The surface this nanobody covers is rich in arginine. It spans one face of a helix, the neighbouring strands, a glycine-rich turn and both ends of the target chain, which comes from a Pseudomonas Arm DNA-binding domain-containing protein.

Target sequence: MGTRMPLTALQVKNAAPRERDYGLADGGGLFLWIRAAGGKSWRFRFRLDAKQSHISLGTVDKVTLAQARGGCARFRRRLLRSYYQ

Starting nanobody: QVKLEESGGGSVQTGGSLRLTCAASGRTFSIYDMGWFRQAPGKEREFVSGIEVRSGSTGYADSVKGRFTISRDNAKNTVDLQMNSLKPEDTAIYYCAALASDEDDPDGVVSLYWGQGTQVTVSS

Predicted complex (target, then binder):
Amino acid sequence: MGTRMPLTALQVKNAAPRERDYGLADGGGLFLWIRAAGGKSWRFRFRLDAKQSHISLGTVDKVTLAQARGGCARFRRRLLRSYYQ
Amino acid sequence: QVKLEESGGGSVQTGGSLRLTCAASGRTFSIYDMGWFRQAPGKEREFVSGIEVRSGSTGYADSVKGRFTISRDNAKNTVDLQMNSLKPEDTAIYYCAALASDEDDPDGVVSLYWGQGTQVTVSS
């Protein structure tokens, strides 16, 4: 087991807003993004050629943790297959 | 930080076979995908094959389907590329690649890491 623990559905549900937006890592590039104003969404975050980028995978009320993990894996596969330089 | 090392390259005649191996080392990373790319002189680096570590799902470039097979050893952080029915067009430097996260990176993002490359030469 690594030093990072994947999120549980309960942790996703209970993640509360803070003074600023913040993220919680699930692993494999998947993050739960929690806005200070409220609201939670999924992001796939990656670094390519030293540049960080992200793709939104949808909001928590429309996309489950399992679905977010599936989407994240699909984007990782696309990232690997589409790299050109 | 993950380090990737390729082996198994060399020269072979058309129709021959080679098996490439990529070994990943380091103690503070998690690997999610591994794969192979190649670059022939004067051309851009191109995707050859990849494997998702958790599911075992594989993918291949059209030019190698049916001839190349990617596989992973679950007991080790290695990936192999079995290359059969080799053609002169397969001549290239073959690079291992991995999508991994560094456990020491506070952002925990997934990054693409590269090996040094191994030469494959297929003669007529």

Every structure and binding outcome here is computed, not measured. Residues are numbered sequentially along each chain, without an antibody numbering scheme. Each mutant is built from and compared with the current lead, initially the starting nanobody.

## Mutant 1: D33E and E103D

Binder Asp33, in CDR1, forms a salt bridge with target Arg76, while Glu103, in CDR3, rests against target Gly2. What happens when the two acids trade places?

Prediction: The modelled interface improves, and both substitutions are kept. Glu33 lies against target Arg77 and pairs with Arg81, while Asp103 only grazes Gly2. The longer acid may reach the helix arginines more easily, though neither change is tested alone.

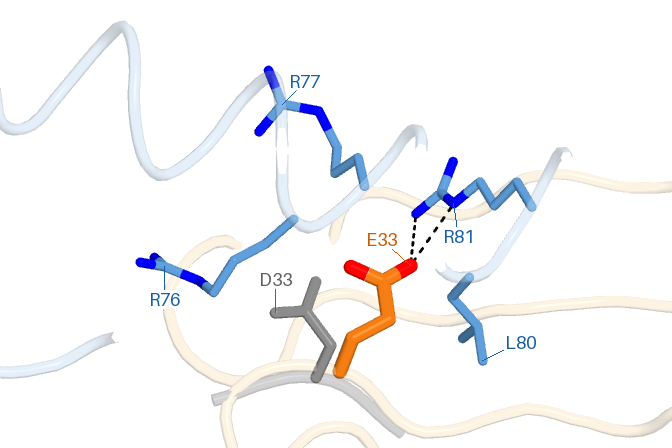
D33E beside target Arg76, Arg77 and Arg81, with the old side chain gray, the new one orange and target residues blue. Only one of the repeated predictions is pictured each time, with dashes for its possible hydrogen bonds; a bond that most other predictions lack is treated as absent in the text.

## Mutant 2: V109I

In CDR3, Val109 sits on target strand residues Arg45, Phe46, Arg47 and Gln52. What does one more carbon do?

Prediction: Isoleucine is expected to enhance affinity and joins the current lead. It keeps the same neighbours, probably filling the space more snugly, and binder Ser111 gains a hydrogen bond to target Arg47.

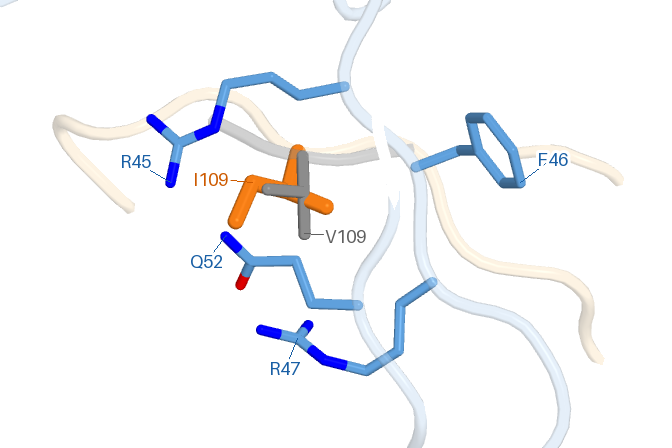
V109I among target Arg45, Phe46, Arg47 and Gln52.

## Mutant 3: D103Q, V110W and L112M

Binder Asp103 skims the target's N-terminus. Further along CDR3, Val110 touches target Gly28, Phe44 and Arg76, Leu112 touches target Leu48 and Tyr83, and both form backbone hydrogen bonds with target Arg47. How do longer side chains fare?

Prediction: The modelled interface deteriorates sharply, and the nanobody cannot be placed reliably. Tryptophan may be too bulky for the paired backbones, but the three effects cannot be separated.

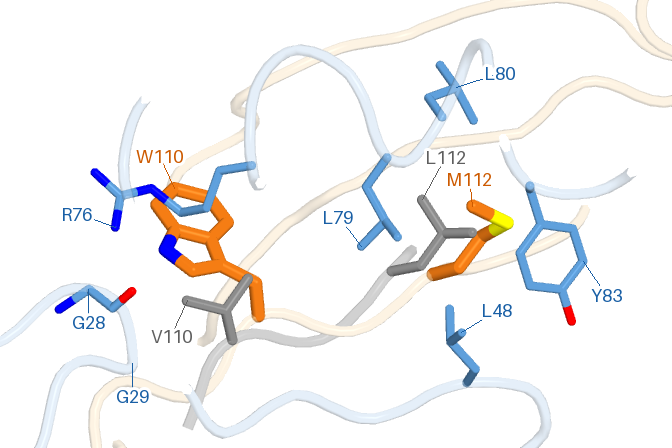
V110W and L112M near target Gly28, Leu48, Arg76 and Tyr83.

## Mutant 4: A97V

Ala97, at the base of CDR3, just reaches target Leu80. What if it grows into valine?

Prediction: Binding is predicted to be severely impaired. Val97 meets Leu80 more fully, but binder Ser57 and Thr58 lose their backbone hydrogen bonds to target Arg81. The added bulk may push the helix away from CDR2.

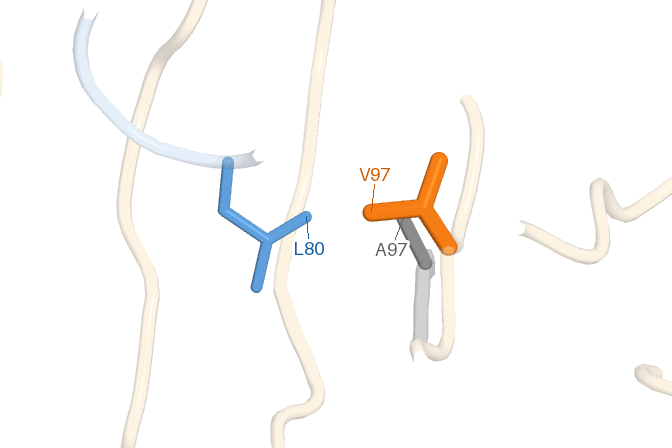
A97V next to target Leu80.

## Mutant 5: P106V, V110R and S111L

In CDR3, Pro106 brushes target Arg4 and Ala25, Val110 pairs with the backbone of target Arg47, and Ser111 hydrogen-bonds to that same arginine. What follows from replacing all three?

Prediction: Affinity is expected to fall steeply, and no dependable binding arrangement emerges. A new positive charge among target arginines could contribute, as could losing the serine hydroxyl or proline's stiffness.

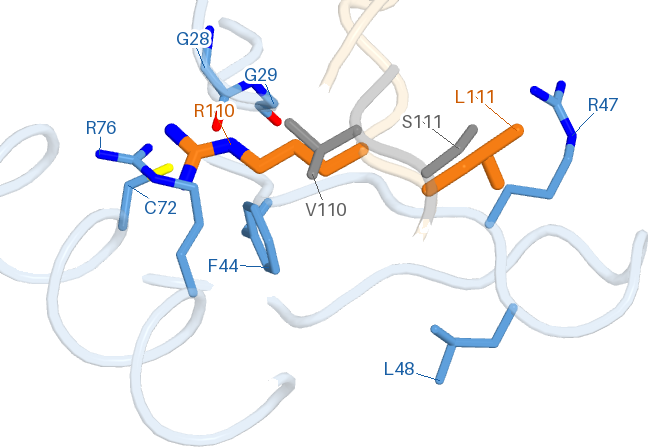
V110R and S111L laid onto the earlier design's pose, near target Phe44, Arg47 and Arg76.

## Mutant 6: S30R

Ser30, in CDR1, has no consistent partner on the target. Does arginine make a difference?

Prediction: The modelled interface is essentially unchanged in quality, so the current lead stays. Arg30 also finds no lasting contact, which probably explains the tolerance.

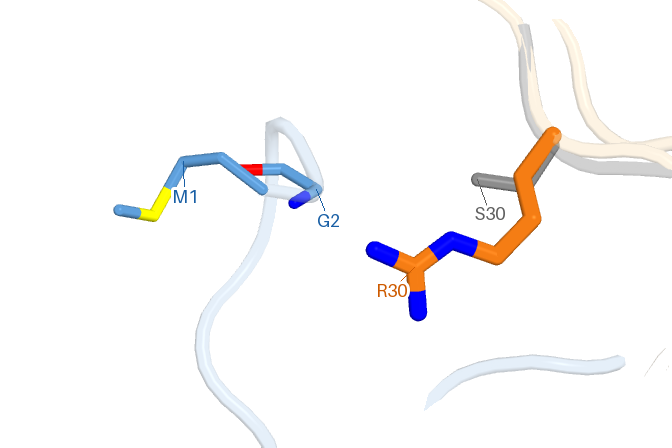
S30R with target Met1 and Gly2.

## Mutant 7: Y32T

Tyr32, in CDR1, lies against target Gly28 and Arg76 and hydrogen-bonds to the Gly28 backbone. How does threonine, with its own hydroxyl, compare?

Prediction: It is predicted to impair binding greatly, leaving the nanobody's position uncertain. Threonine is probably too short to replace the ring and its hydrogen bond.

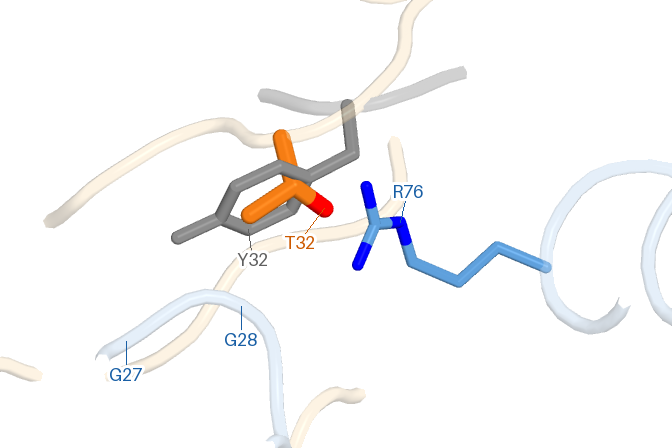
Y32T beside target Gly27, Gly28 and Arg76.

## Mutant 8: I51V and S57G

In CDR2, Ile51 lightly touches target Arg81, and the Ser57 backbone hydrogen-bonds to it. What does trimming both side chains do?

Prediction: The modelled interface deteriorates. Both contacts survive, so they do not explain the result.

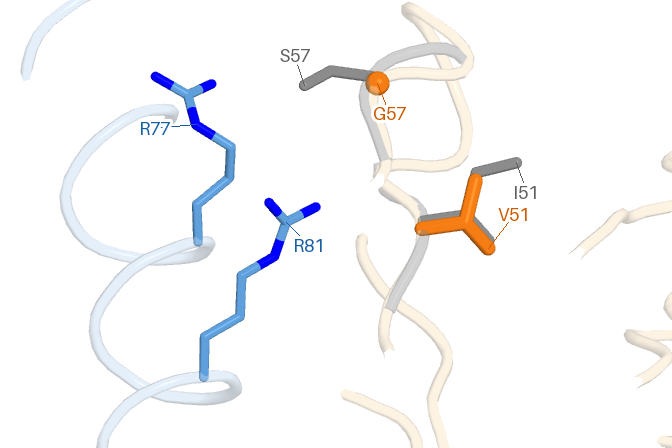
I51V and S57G near target Arg77 and Arg81.

## Mutant 9: E33G

Binder Glu33 lies along target Arg76, Arg77 and Leu80 and forms a salt bridge with Arg81. What happens without its side chain?

Prediction: Glycine is expected to reduce affinity. Only a faint contact with Leu80 remains, and binder Glu52 switches its salt bridge from target Arg77 to Arg76, apparently without making up the loss.

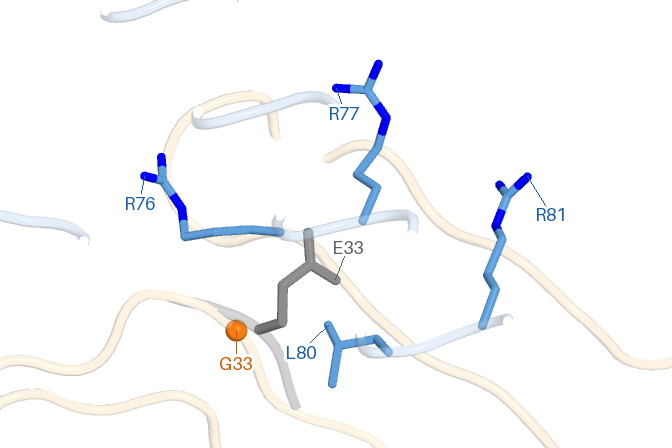
E33G facing target Arg76, Arg77, Leu80 and Arg81.

## Mutant 10: E52Y

Glu52, in CDR2, forms a salt bridge with target Arg77. How does an aromatic ring do in its place?

Prediction: The modelled interface deteriorates badly. Tyr52 touches Arg77 and hydrogen-bonds to its backbone, but the salt bridge is gone and binder Glu33 no longer rests on target Arg76 or Arg77. The ring may crowd its neighbour.

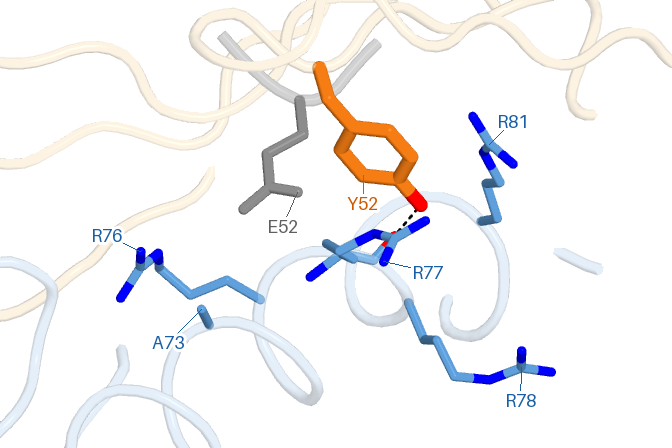
E52Y beside target Arg76, Arg77 and Arg81.

## Mutant 11: S30R, E52S and S101V

Binder Glu52 pairs with target Arg77, while Ser30 in CDR1 and Ser101 in CDR3 make no regular contact. What do these three substitutions do together?

Prediction: They are predicted to improve binding, and all enter the current lead. Ser52 hydrogen-bonds to target Arg81, Val101 covers target Gly28, and Arg30 grazes target Met1. Binder Asp105 and Asp107 also gain salt bridges to target Arg47. Since S30R alone is neutral, a better fit at 52 or new packing at 101 seems the likelier cause.

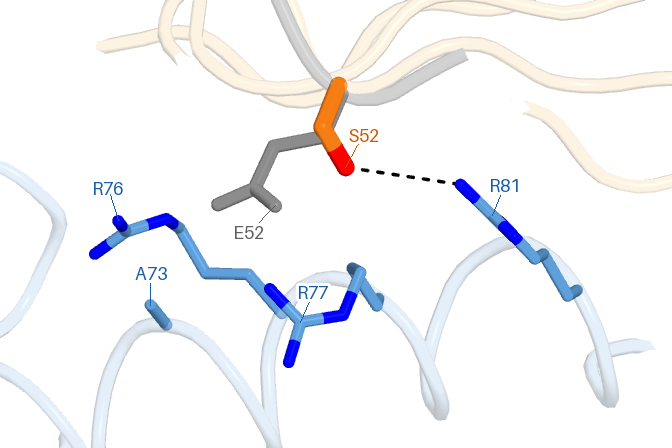
E52S near target Arg76, Arg77 and Arg81.

## Mutant 12: Y32W and S111H

Binder Tyr32 hydrogen-bonds to the backbone of target Gly28, and binder Ser111 to target Arg47. What comes of enlarging both?

Prediction: A large drop in affinity is expected. Trp32 spreads over target Gly27, Gly28 and Arg76, and His111 leans on Arg47, but both hydrogen bonds vanish, as does the salt bridge from binder Asp105. Packing seemingly cannot replace these polar links, though each substitution's share is unknown.

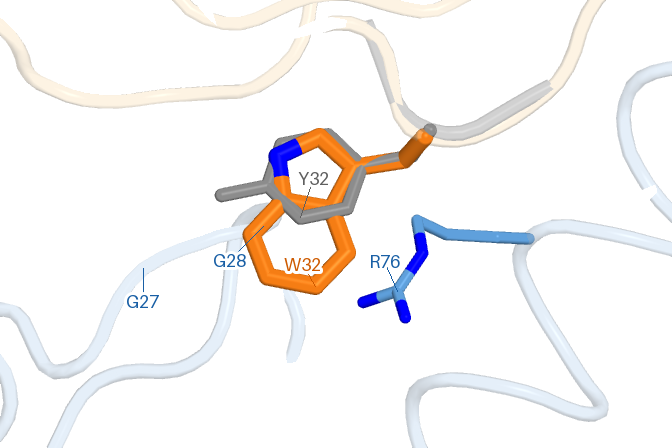
Y32W beside target Gly27, Gly28 and Arg76.

## Mutant 13: E33Q and T58W

Binder Glu33 touches target Arg76, Arg77 and Leu80, and the backbone of Thr58, in CDR2, hydrogen-bonds to target Arg81. How do an amide and a large ring compare?

Prediction: The pair is predicted to impair binding. Gln33 keeps Arg76 and Arg77 as neighbours, and Trp58 covers Arg77, Leu80 and Arg81. However, binder positions 52, 57 and 58 lose their hydrogen bonds to Arg81, a plausible cost.

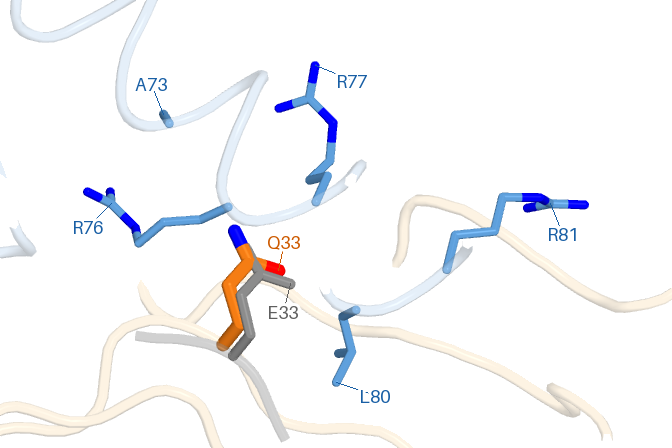
E33Q with target Arg76, Arg77, Leu80 and Arg81.

## Mutant 14: E33Q

In the current lead, Glu33 still rests on target Arg76, Arg77 and Leu80. What does glutamine do alone?

Prediction: The modelled interface deteriorates severely. Gln33 hydrogen-bonds to the Arg76 and Arg77 backbones, while binder Ser52 and Ser57 lose their bonds to target Arg81. Glutamine is similar in size, so the negative charge probably matters. The milder loss in mutant 13 suggests that T58W partly compensates.

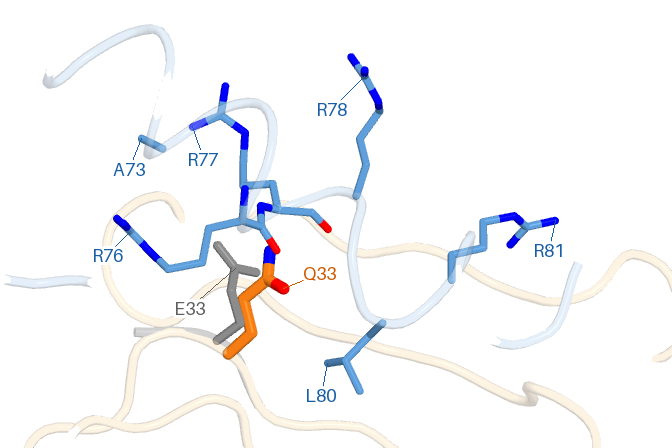
E33Q near target Ala73, Arg76, Arg77 and Arg81.

## Mutant 15: M34Y, G50K and D103S

Met34 in CDR1 and Gly50 in CDR2 skim target Leu80 and Arg81, respectively, while binder Asp103 hydrogen-bonds to the backbone of target Thr3. What does changing all three loops bring?

Prediction: Reduced affinity is expected. Tyr34 hardly reaches Leu80, Lys50 settles against it, and Ser103 lacks the Thr3 bond. Binder Ser52 and Ser57 also lose their bonds to Arg81. A more positive binder may suit this surface poorly, but no single cause is isolated.

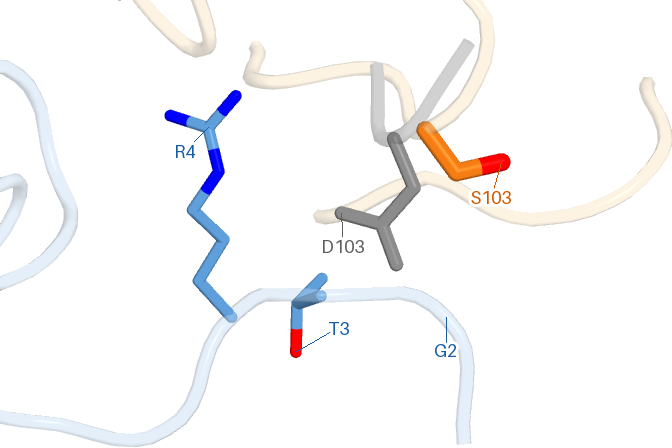
D103S beside target Gly2, Thr3 and Arg4.

## Mutant 16: E33G

Binder Glu33 contacts target Arg76, Arg77 and Leu80. How does glycine fare now that binder position 52 is serine?

Prediction: It is predicted to impair binding heavily. Gly33 only brushes Leu80, and binder Ser52 and Ser57 no longer bond to target Arg81. The penalty may exceed that of mutant 9 because Glu52 is no longer there as a spare acid.

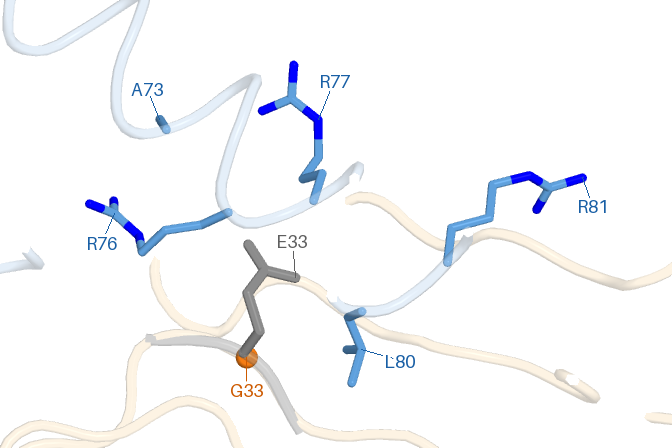
E33G with target Ala73, Arg76, Arg77, Leu80 and Arg81.

## What this target wants

The best design is mutant 11, which carries S30R, D33E, E52S, S101V, E103D and V109I and is predicted to bind far better than the starting nanobody.

Final sequence: QVKLEESGGGSVQTGGSLRLTCAASGRTFRIYEMGWFRQAPGKEREFVSGISVRSGSTGYADSVKGRFTISRDNAKNTVDLQMNSLKPEDTAIYYCAALAVDDDDPDGIVSLYWGQGTQVTVSS

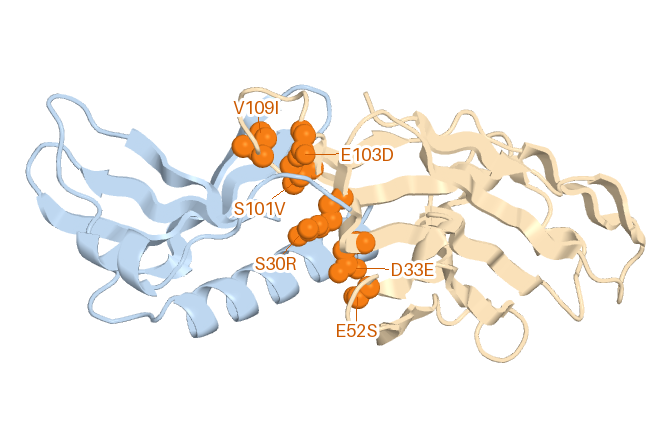
The final complex, with the target pale blue, the binder pale orange and side chains that differ from the start as orange spheres.

Against the target helix, the predictions favor glutamate at binder position 33, alanine over valine at 97, and a CDR2 that hydrogen-bonds to target Arg81 through Ser52 and the backbones of 57 and 58. Binder Phe37, Leu99 and Trp114, never varied, supply hydrophobic contact around target Leu80, Tyr83 and Tyr84.

Along the strands, they favor isoleucine at binder position 109 and keeping Val110, Ser111 and Leu112 bonded to target Arg47, with acids at 105 and 107 balancing its charge. At the glycine-rich turn, they favor binder Tyr32, accompanied in the best design by Val101.

The modelled outcomes argue against removing the charge at binder position 33, shrinking 32 or placing a ring at 52. Combined substitutions also suggest avoiding bulk at 32, 110 and 111: extra contact repeatedly fares poorly when existing hydrogen bonds are lost with it.